A binder for this site on the N-terminal E2 ubiquitin-conjugating enzyme faces a mixed chemical problem. A helix bearing lysine and arginines lies beside loops that hold aromatic rings, prolines and polar groups, and any polar group the binder covers must be compensated for the water it loses.

The target's sequence: MASMEKRLQRELQALIRDPPEGISINPDKVTENLAEWIVDLCGAAGTLYDGETFQLQFKFGPRYPFESPEVVFIGPNVPIHPHIYSNGHICLSILTDDWSPALSVQAVCLSVVSMLSSCKVKKRPLDNTFYVKTCSDNPKKTRWWYHDDSV

The starting minibinder, of 63 residues: QLTLKESYEHFQFIGENLAKIRRRHKSGKHNDDEFMESLADLRVFYEDVKEQEKAALAAEEAQ

The predicted pose of the binder on its target:
């Protein structure tokens, strides 16, 4: 079994055993294709996203967990947030420069929920129209305008 | 199919990630369990690259 698959099976079992509040997966669909996960996220109570649900798509390469997954919001309900583009791309440093193999699908999901929960104003990034027209389909290949390439 | 150039790039990547894992542990960003789990994952990846390199060398010799 490839190293990426061994790690993702371990993560899947941990998530089935002890799912965090507001985070859910379909284990049968994940088992059918470990290289792609669709995770359902719920906005936390008392936040601007209370009662809202979102779908977060993860795509994994053969070097996972040593390379970050591609992570994009999909479906009809892309959250409106200053760090989330209308095409579902997410400006979050752990998905690029701050990725670490100690992170996980669950850690990413919790970070995304935390980012949503701290939001004070629902609006798109200031550069949304430009970014959506010019970006790569792969958010990991996007050169963030204000990001520094630090390791 | 892994070429010898790709094998070298994978081993370089392994070394870079070992350094990153050590740095994050030393700085306190990862506890001992997270450190050991990351090392175990890196070891499994290293063994996979070694097997692919072995297969690539065998395929080259079969030409």
């Amino acid at each position: 079994m490839a190293s990426m698959e061994k790690r993702l099976q371990r993560e899947l079992q941990a998530l089935i055993r002890d799912p965090p509040e507001g985070i859910s997966i379909n284990p049968d669909k994940v088992t059918e294709n470990l290289a792609e996960w669709i995770v359902d996220l719920c906005g936390a109570a008392g936040t601007l996203y209370d009662g809202e649900t979102f779908q977060l798509q993860f795509k994994f390469g053969p070097r996972y967990p040593f390379e970050s997954p591609e992570v994009v919001f999909i479906g009809p309900n892309v959250p409106i947030h200053p760090h989330i583009y209308s095409n579902g791309h997410i400006c979050l440093s752990i998905l690029t420069d701050d990725w670490s193999p100690a992170l996980s699908v669950q850690a990413v999901c919790l970070s995304v929920v935390s980012m949503l929960s701290s939001c004070k104003v629902k609006k798109r990034p200031l550069d949304n129209t430009f970014y959506v027209k010019t970006c790569s389909d792969n958010p990991k290949k996007t050169r963030w305008w204000y990001h520094d390439d630090s390791v | 199919q892994l070429t010898l150039k790709e094998s070298y790039e994978h081993f370089q990547f392994i070394g870079e990630n070992l350094a990153k894992i050590r740095r994050r542990h030393k700085s306190g960003k990862h506890n001992d369990d997270e450190f050991m789990e990351s090392l175990a994952d890196l070891r499994v990846f290293y063994e996979d690259v070694k097997e692919q390199e072995k297969a690539a060398l065998a395929a080259e010799e079969a030409q």

All structures and binding effects here come from computation, not measurement. Each round makes one or more swaps in the parent, the best binder so far. Residues belong to the binder unless marked as the target's.

For Val44Asp, the first swap, predicted binding is much higher. On helix 2, aspartate rests against target Ser3 as valine does, while nearby Asp48 gains packing with target Ala2 and Ser3. An acid plausibly suits the start of this positively charged target helix. The variant becomes the parent.

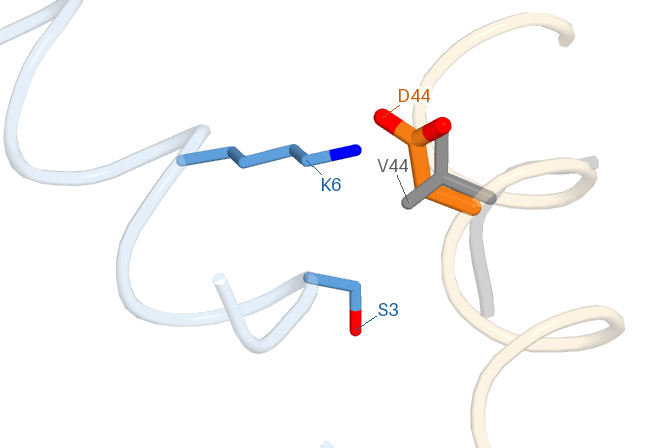
Val44Asp beside target Ser3 and Lys6, with the old side chain gray, the new one orange and target residues blue. Dashes in these pictures mark polar contacts in a single prediction; the text goes by what most predictions agree on, which may be fewer bonds.

Ser38Trp with Asp44Glu leaves a far weaker binder in the prediction, with no reliable bound structure. In the parent, Ser38 on helix 2 grazes target Phe66, Pro101 and Ala102. Tryptophan may crowd that space, or the longer acid may fit poorly against target Ser3. Neither swap is kept.

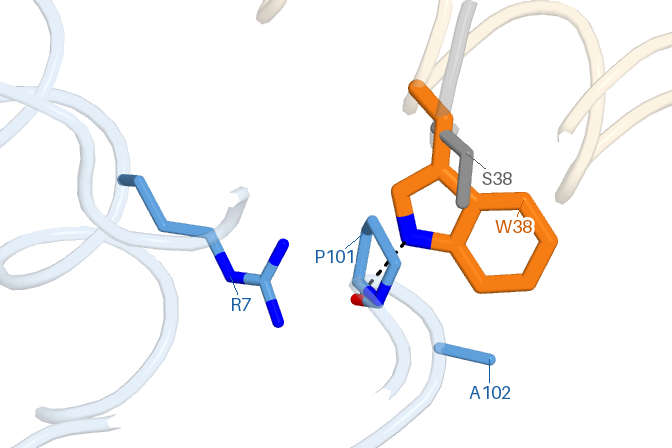
Ser38Trp with target Arg7, Pro101 and Ala102.

Predicted binding after Phe13Met: sharply reduced. The ring on helix 1 lies against target Arg63, Phe66 and Glu67, and a flexible methionine probably cannot replace its broad, flat face. The variant has no trustworthy placement, so the parent stands.

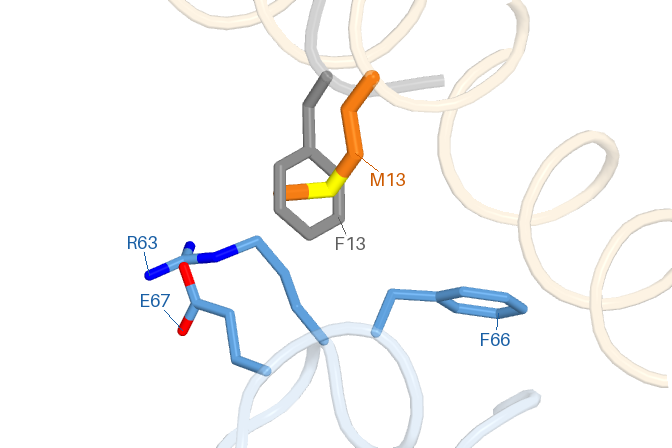
Phe13Met with target Arg63, Phe66 and Glu67.

With His10Asp and Leu42Phe introduced, computed affinity falls steeply and the binding arrangement becomes uncertain. The parent's His10 only brushes target Arg63, while Leu42 sits against target Phe66. A ring may be too bulky at 42, though either swap could be responsible. Both are dropped.

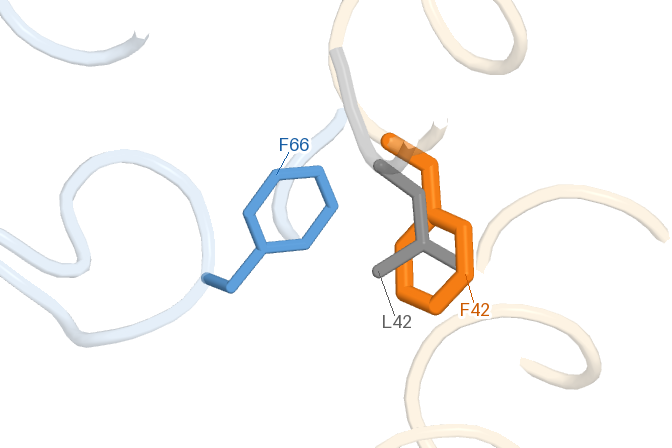
Leu42Phe with target Phe66.

Leu42Ala is predicted to be strongly affinity-reducing, and no convincing complex forms. Alanine is probably too short to reach from helix 2 to target Phe66, which suggests that leucine's nonpolar contact matters. Leucine stays.

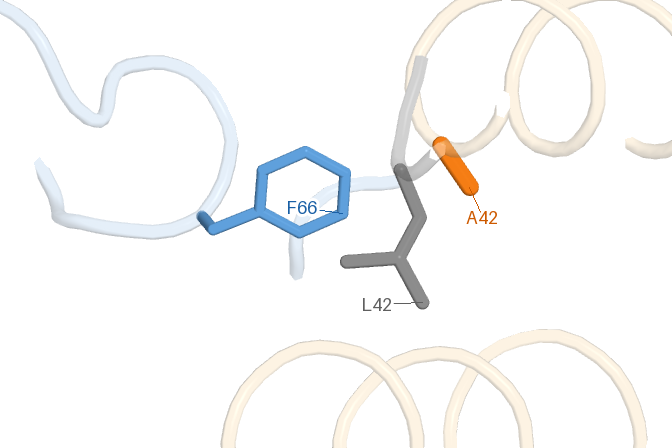
Leu42Ala with target Phe66.

Put simply, Phe45Ser is expected to make the binder stick far less tightly. Phe45, on helix 2, lies against target Arg63, and arginine offers a good surface for an aromatic ring. Small, polar serine presumably gives up that packing, and the variant, lacking a dependable fit, is set aside.

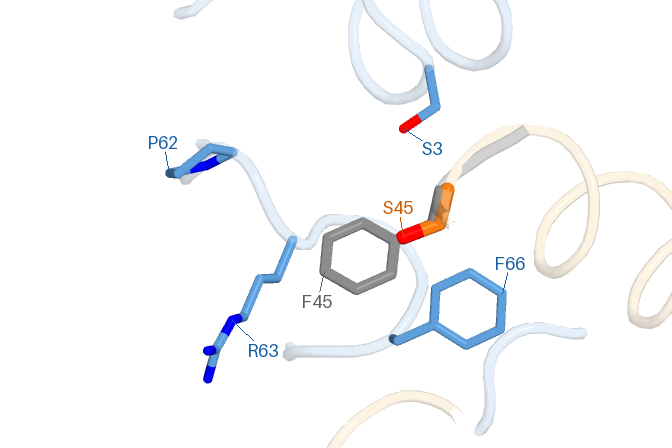
Phe45Ser with target Ser3, Pro62, Arg63 and Phe66.

For Phe45Pro, modelled binding is much lower, again without a credible complex. Proline removes the ring that meets target Arg63 and, having no backbone NH to donate, may also distort helix 2. The parent is unchanged.

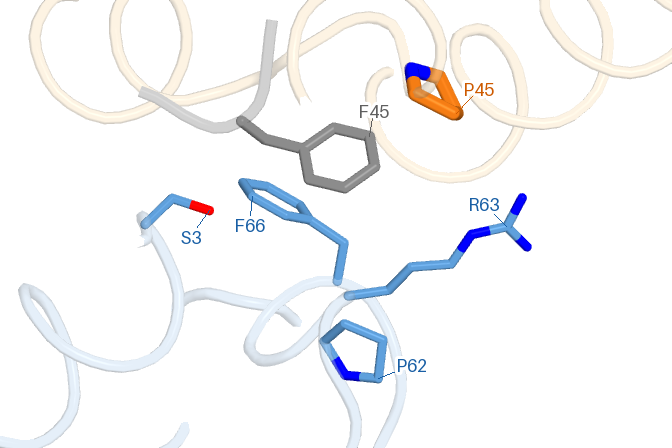
Phe45Pro laid onto the earlier design's pose, with target Ser3, Pro62, Arg63 and Phe66.

Lys20Arg, Glu34Met and Phe45Glu together leave a much weaker predicted binder that cannot be placed reliably. In the parent, Lys20 and Glu34 merely skim target Trp99 and Ala102, respectively. Losing the ring against target Arg63 is the likeliest cause, given the two preceding rounds, but it is not isolated here. None is kept.

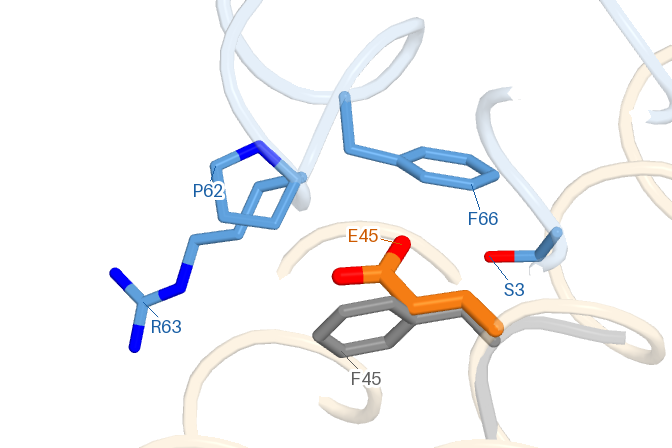
Phe45Glu laid onto the earlier design's pose, with target Ser3, Pro62, Arg63 and Phe66.

Computed binding after Asp48Leu: greatly reduced, with no settled position on the target. Asp48, on helix 2, touches target Ala2 and hydrogen-bonds to both the backbone and the side chain of target Ser3. Leucine's side chain can make neither bond, a likely reason for the loss. Aspartate stays.

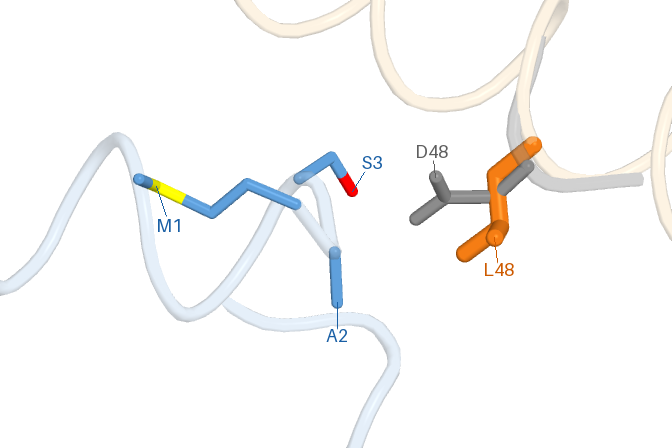
Asp48Leu with target Met1, Ala2 and Ser3.

With His10Glu introduced, predicted affinity holds about steady. A glancing contact from helix 1 becomes a salt bridge with target Arg63. The cost of stripping water from both charges may cancel their attraction, as often happens with exposed pairs. The parent keeps histidine.

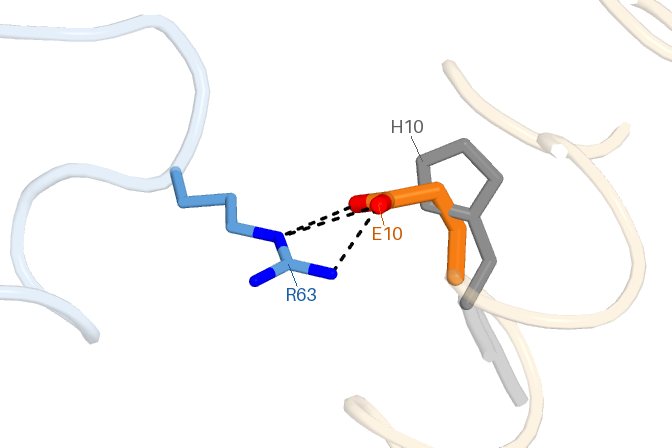
His10Glu with target Arg63.

Phe13Glu is computed to be severely affinity-reducing, leaving the complex undefined. An acid might pair with target Arg63, but it lacks the ring that covers target Phe66 and could repel target Glu67. As with methionine, lost aromatic packing is a reasonable explanation, and Phe13 remains.

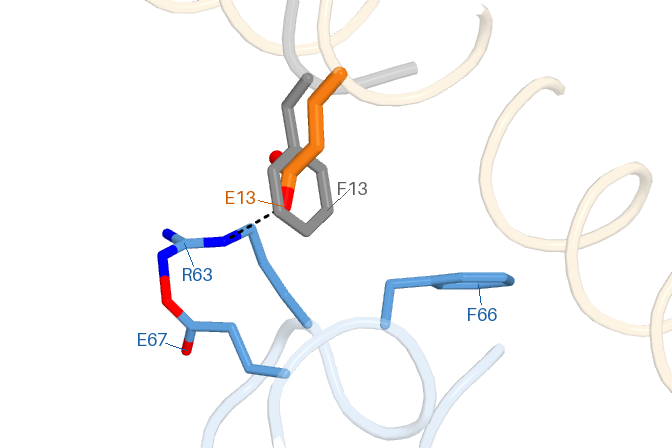
Phe13Glu with target Arg63, Phe66 and Glu67.

In short, Glu9Pro, Ile21Thr and Asp41Leu make the modelled binder hold far less tightly, with no clear bound arrangement. Asp41, on helix 2, forms salt bridges with target Arg7 and Arg10 and rests on target Pro65 and Phe66. Leucine cannot supply that charge. Glu9 and Ile21 touch the target only lightly, but proline could disrupt helix 1, so the cause remains open. All three are dropped.

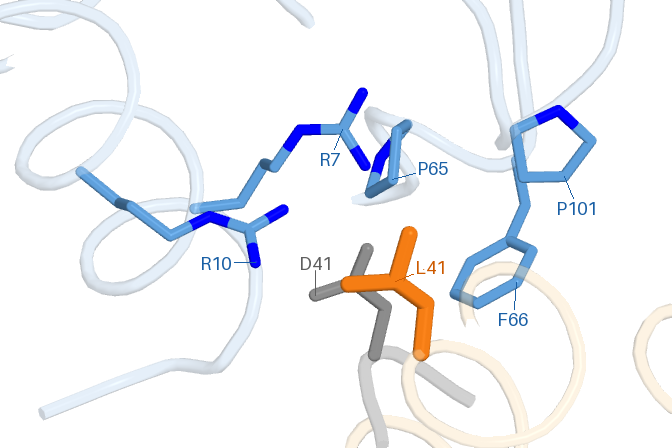
Asp41Leu with target Arg7, Arg10, Pro65, Phe66 and Pro101.

For Arg24Glu, predicted binding is higher. Both side chains hydrogen-bond from helix 1 to target Ser100. Glutamate loses arginine's packing there, while Lys20 gains contact with target Pro101. The acid may help position Lys20, one helical turn away. This variant is the new parent.

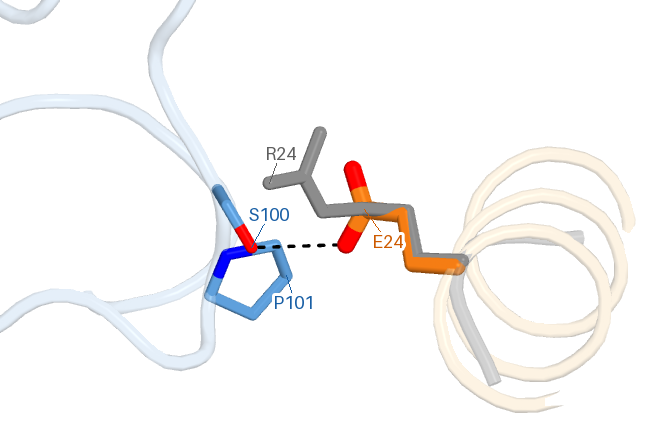
Arg24Glu with target Ser100 and Pro101.

Asp44Ala leaves a weaker binder by computation. Alanine still meets target Ser3, so that contact alone does not explain the difference. Since valine also trails aspartate, the carboxylate itself appears useful, and it is retained.

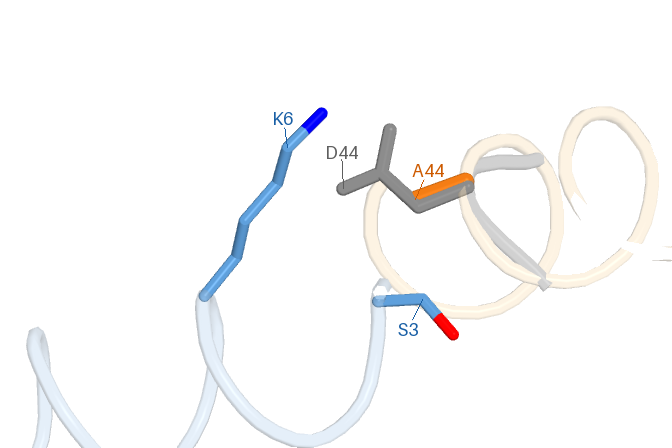
Asp44Ala with target Ser3 and Lys6.

Predicted binding after Glu24Leu and His30Met: improved. Both positions give up hydrogen bonds to target Ser100, and Lys20 loses its packing against target Pro101. Met30, in the binder's loop, keeps histidine's contact with target Ala102, which Glu34 now joins. Better packing around that alanine may outweigh the losses, but neither swap can be credited alone. Both pass into the parent.

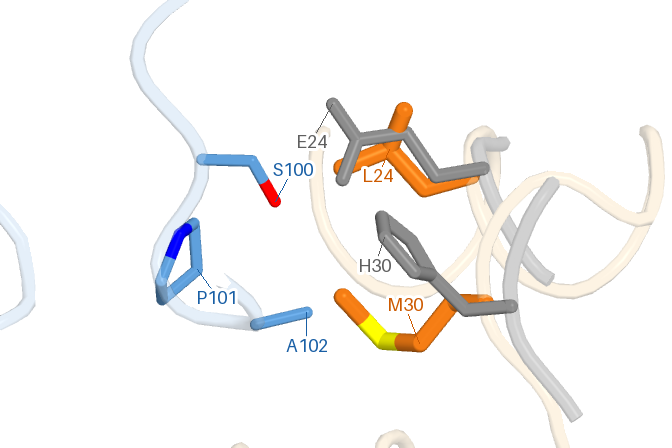
His30Met and Glu24Leu with target Ser100, Pro101 and Ala102.

With His10Asn introduced, computed affinity rises. In this parent, histidine both hydrogen-bonds to target Arg63 and leans against it, whereas asparagine keeps only the bond. The contacts do not explain the gain. Asn10 is carried forward.

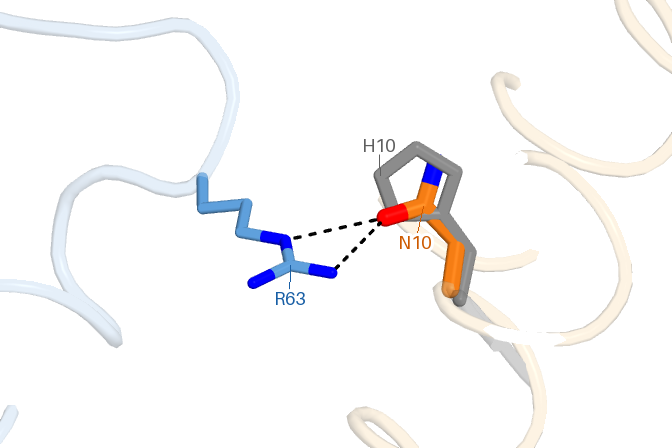
His10Asn with target Arg63.

Glu9Arg with Leu42Lys is predicted to be heavily affinity-reducing and yields no reliable complex. Lysine puts a charge where leucine meets target Phe66, and arginine at 9 could repel the nearby target Arg63. Either might account for the loss, and the parent stands.

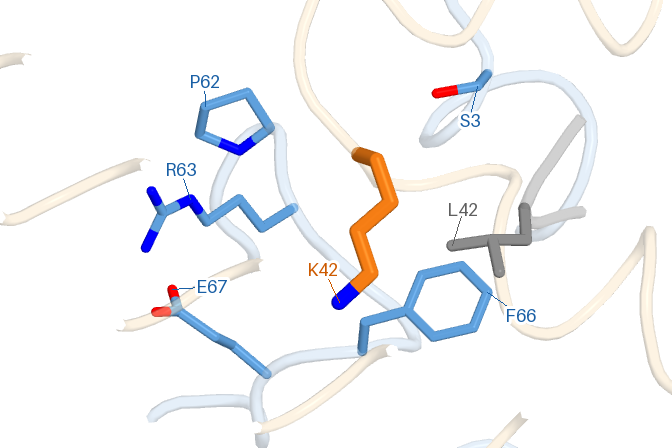
Leu42Lys laid onto the earlier design's pose, with target Ser3, Pro62, Arg63, Phe66 and Glu67.

Put simply, Lys20Met, Ile21Lys and Asp44Tyr are expected to make the binder stick far less tightly, with its placement unresolved. In the parent, Lys20 hydrogen-bonds to the backbone of target Trp99, Ile21 rests on target Pro101, and Asp44 now forms a salt bridge with target Lys6. Each swap changes the chemistry behind one of these contacts, so none can be singled out. All are discarded.

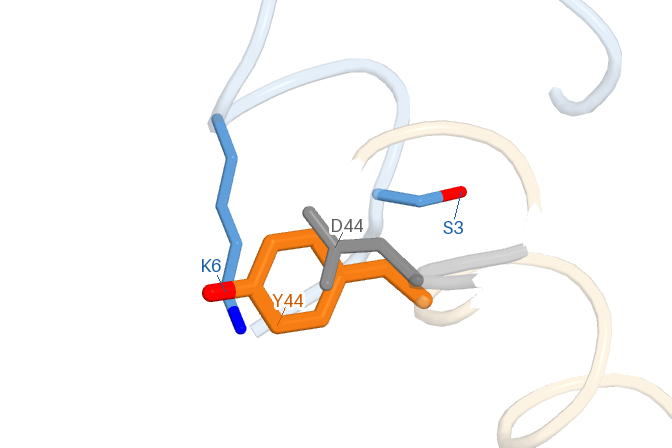
Asp44Tyr with target Ser3 and Lys6.

For Ser7Val, Leu24Glu and Met36Arg together, predicted binding is higher. Glu24 restores the hydrogen bond to target Ser100, and Met30 gains packing against target Ala102. Positions 7 and 36, on helices 1 and 2, make no lasting target contact before or after. The restored bond is a plausible contributor, though indirect effects of the other swaps cannot be excluded. All three are kept.

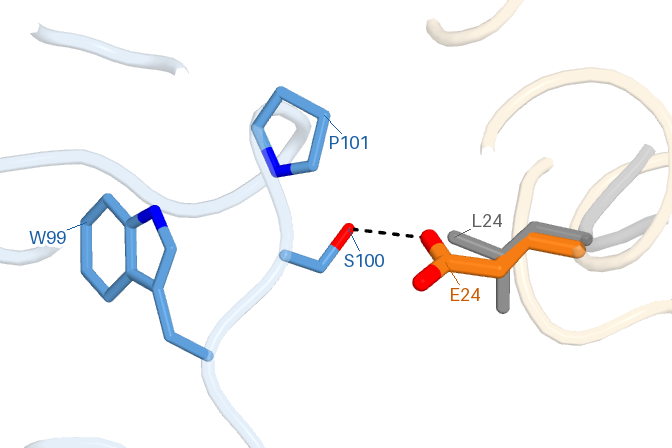
Leu24Glu with target Trp99, Ser100 and Pro101.

That variant is the best overall, with a confidently modelled interface and much better predicted binding than the start. It carries Ser7Val, His10Asn, Arg24Glu, His30Met, Met36Arg and Val44Asp.

Its sequence: QLTLKEVYENFQFIGENLAKIRREHKSGKMNDDEFRESLADLRDFYEDVKEQEKAALAAEEAQ

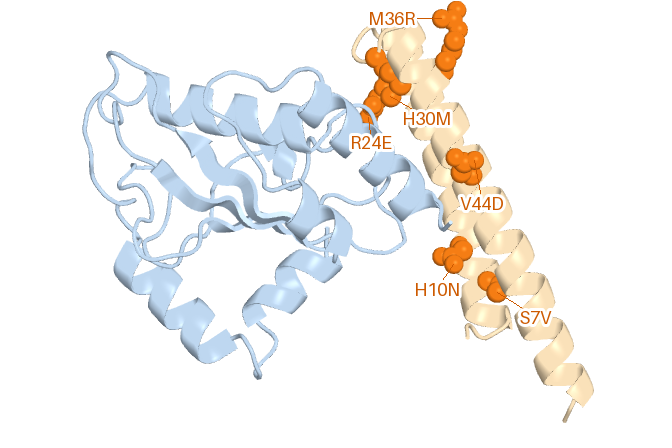
The whole final complex, with the target pale blue, the binder pale orange and side chains that differ from the start as orange spheres.

The predictions favor a nonpolar center over target Arg63 and Phe66: aromatic rings at binder positions 13 and 45 and leucine at 42, with Asn17 also touching target Phe66. Beside it, they favor acids along helix 2, with Asp41 facing target Arg7 and Arg10, Asp44 near target Ser3 and Lys6, and Asp48 hydrogen-bonding to target Ser3. Single swaps support the choices at 13, 42, 44, 45 and 48, while the case for Asp41 rests on its contacts and one combined round.

At the edges, the favored design offers target Arg63 a neutral hydrogen bond from Asn10. It follows the target loop from Trp99 to Ala102 with hydrogen bonds from Lys20 and Glu24 and packing from Ile21, Met30 and Glu34. The predictions argue against removing either ring, shortening Leu42, or making 44 or 48 nonpolar. Proline within the helices, bulk at 38, and a ring or charge at 42 also look risky, though each is entangled with other changes. A new salt bridge, as Glu10 shows, need not improve predicted binding.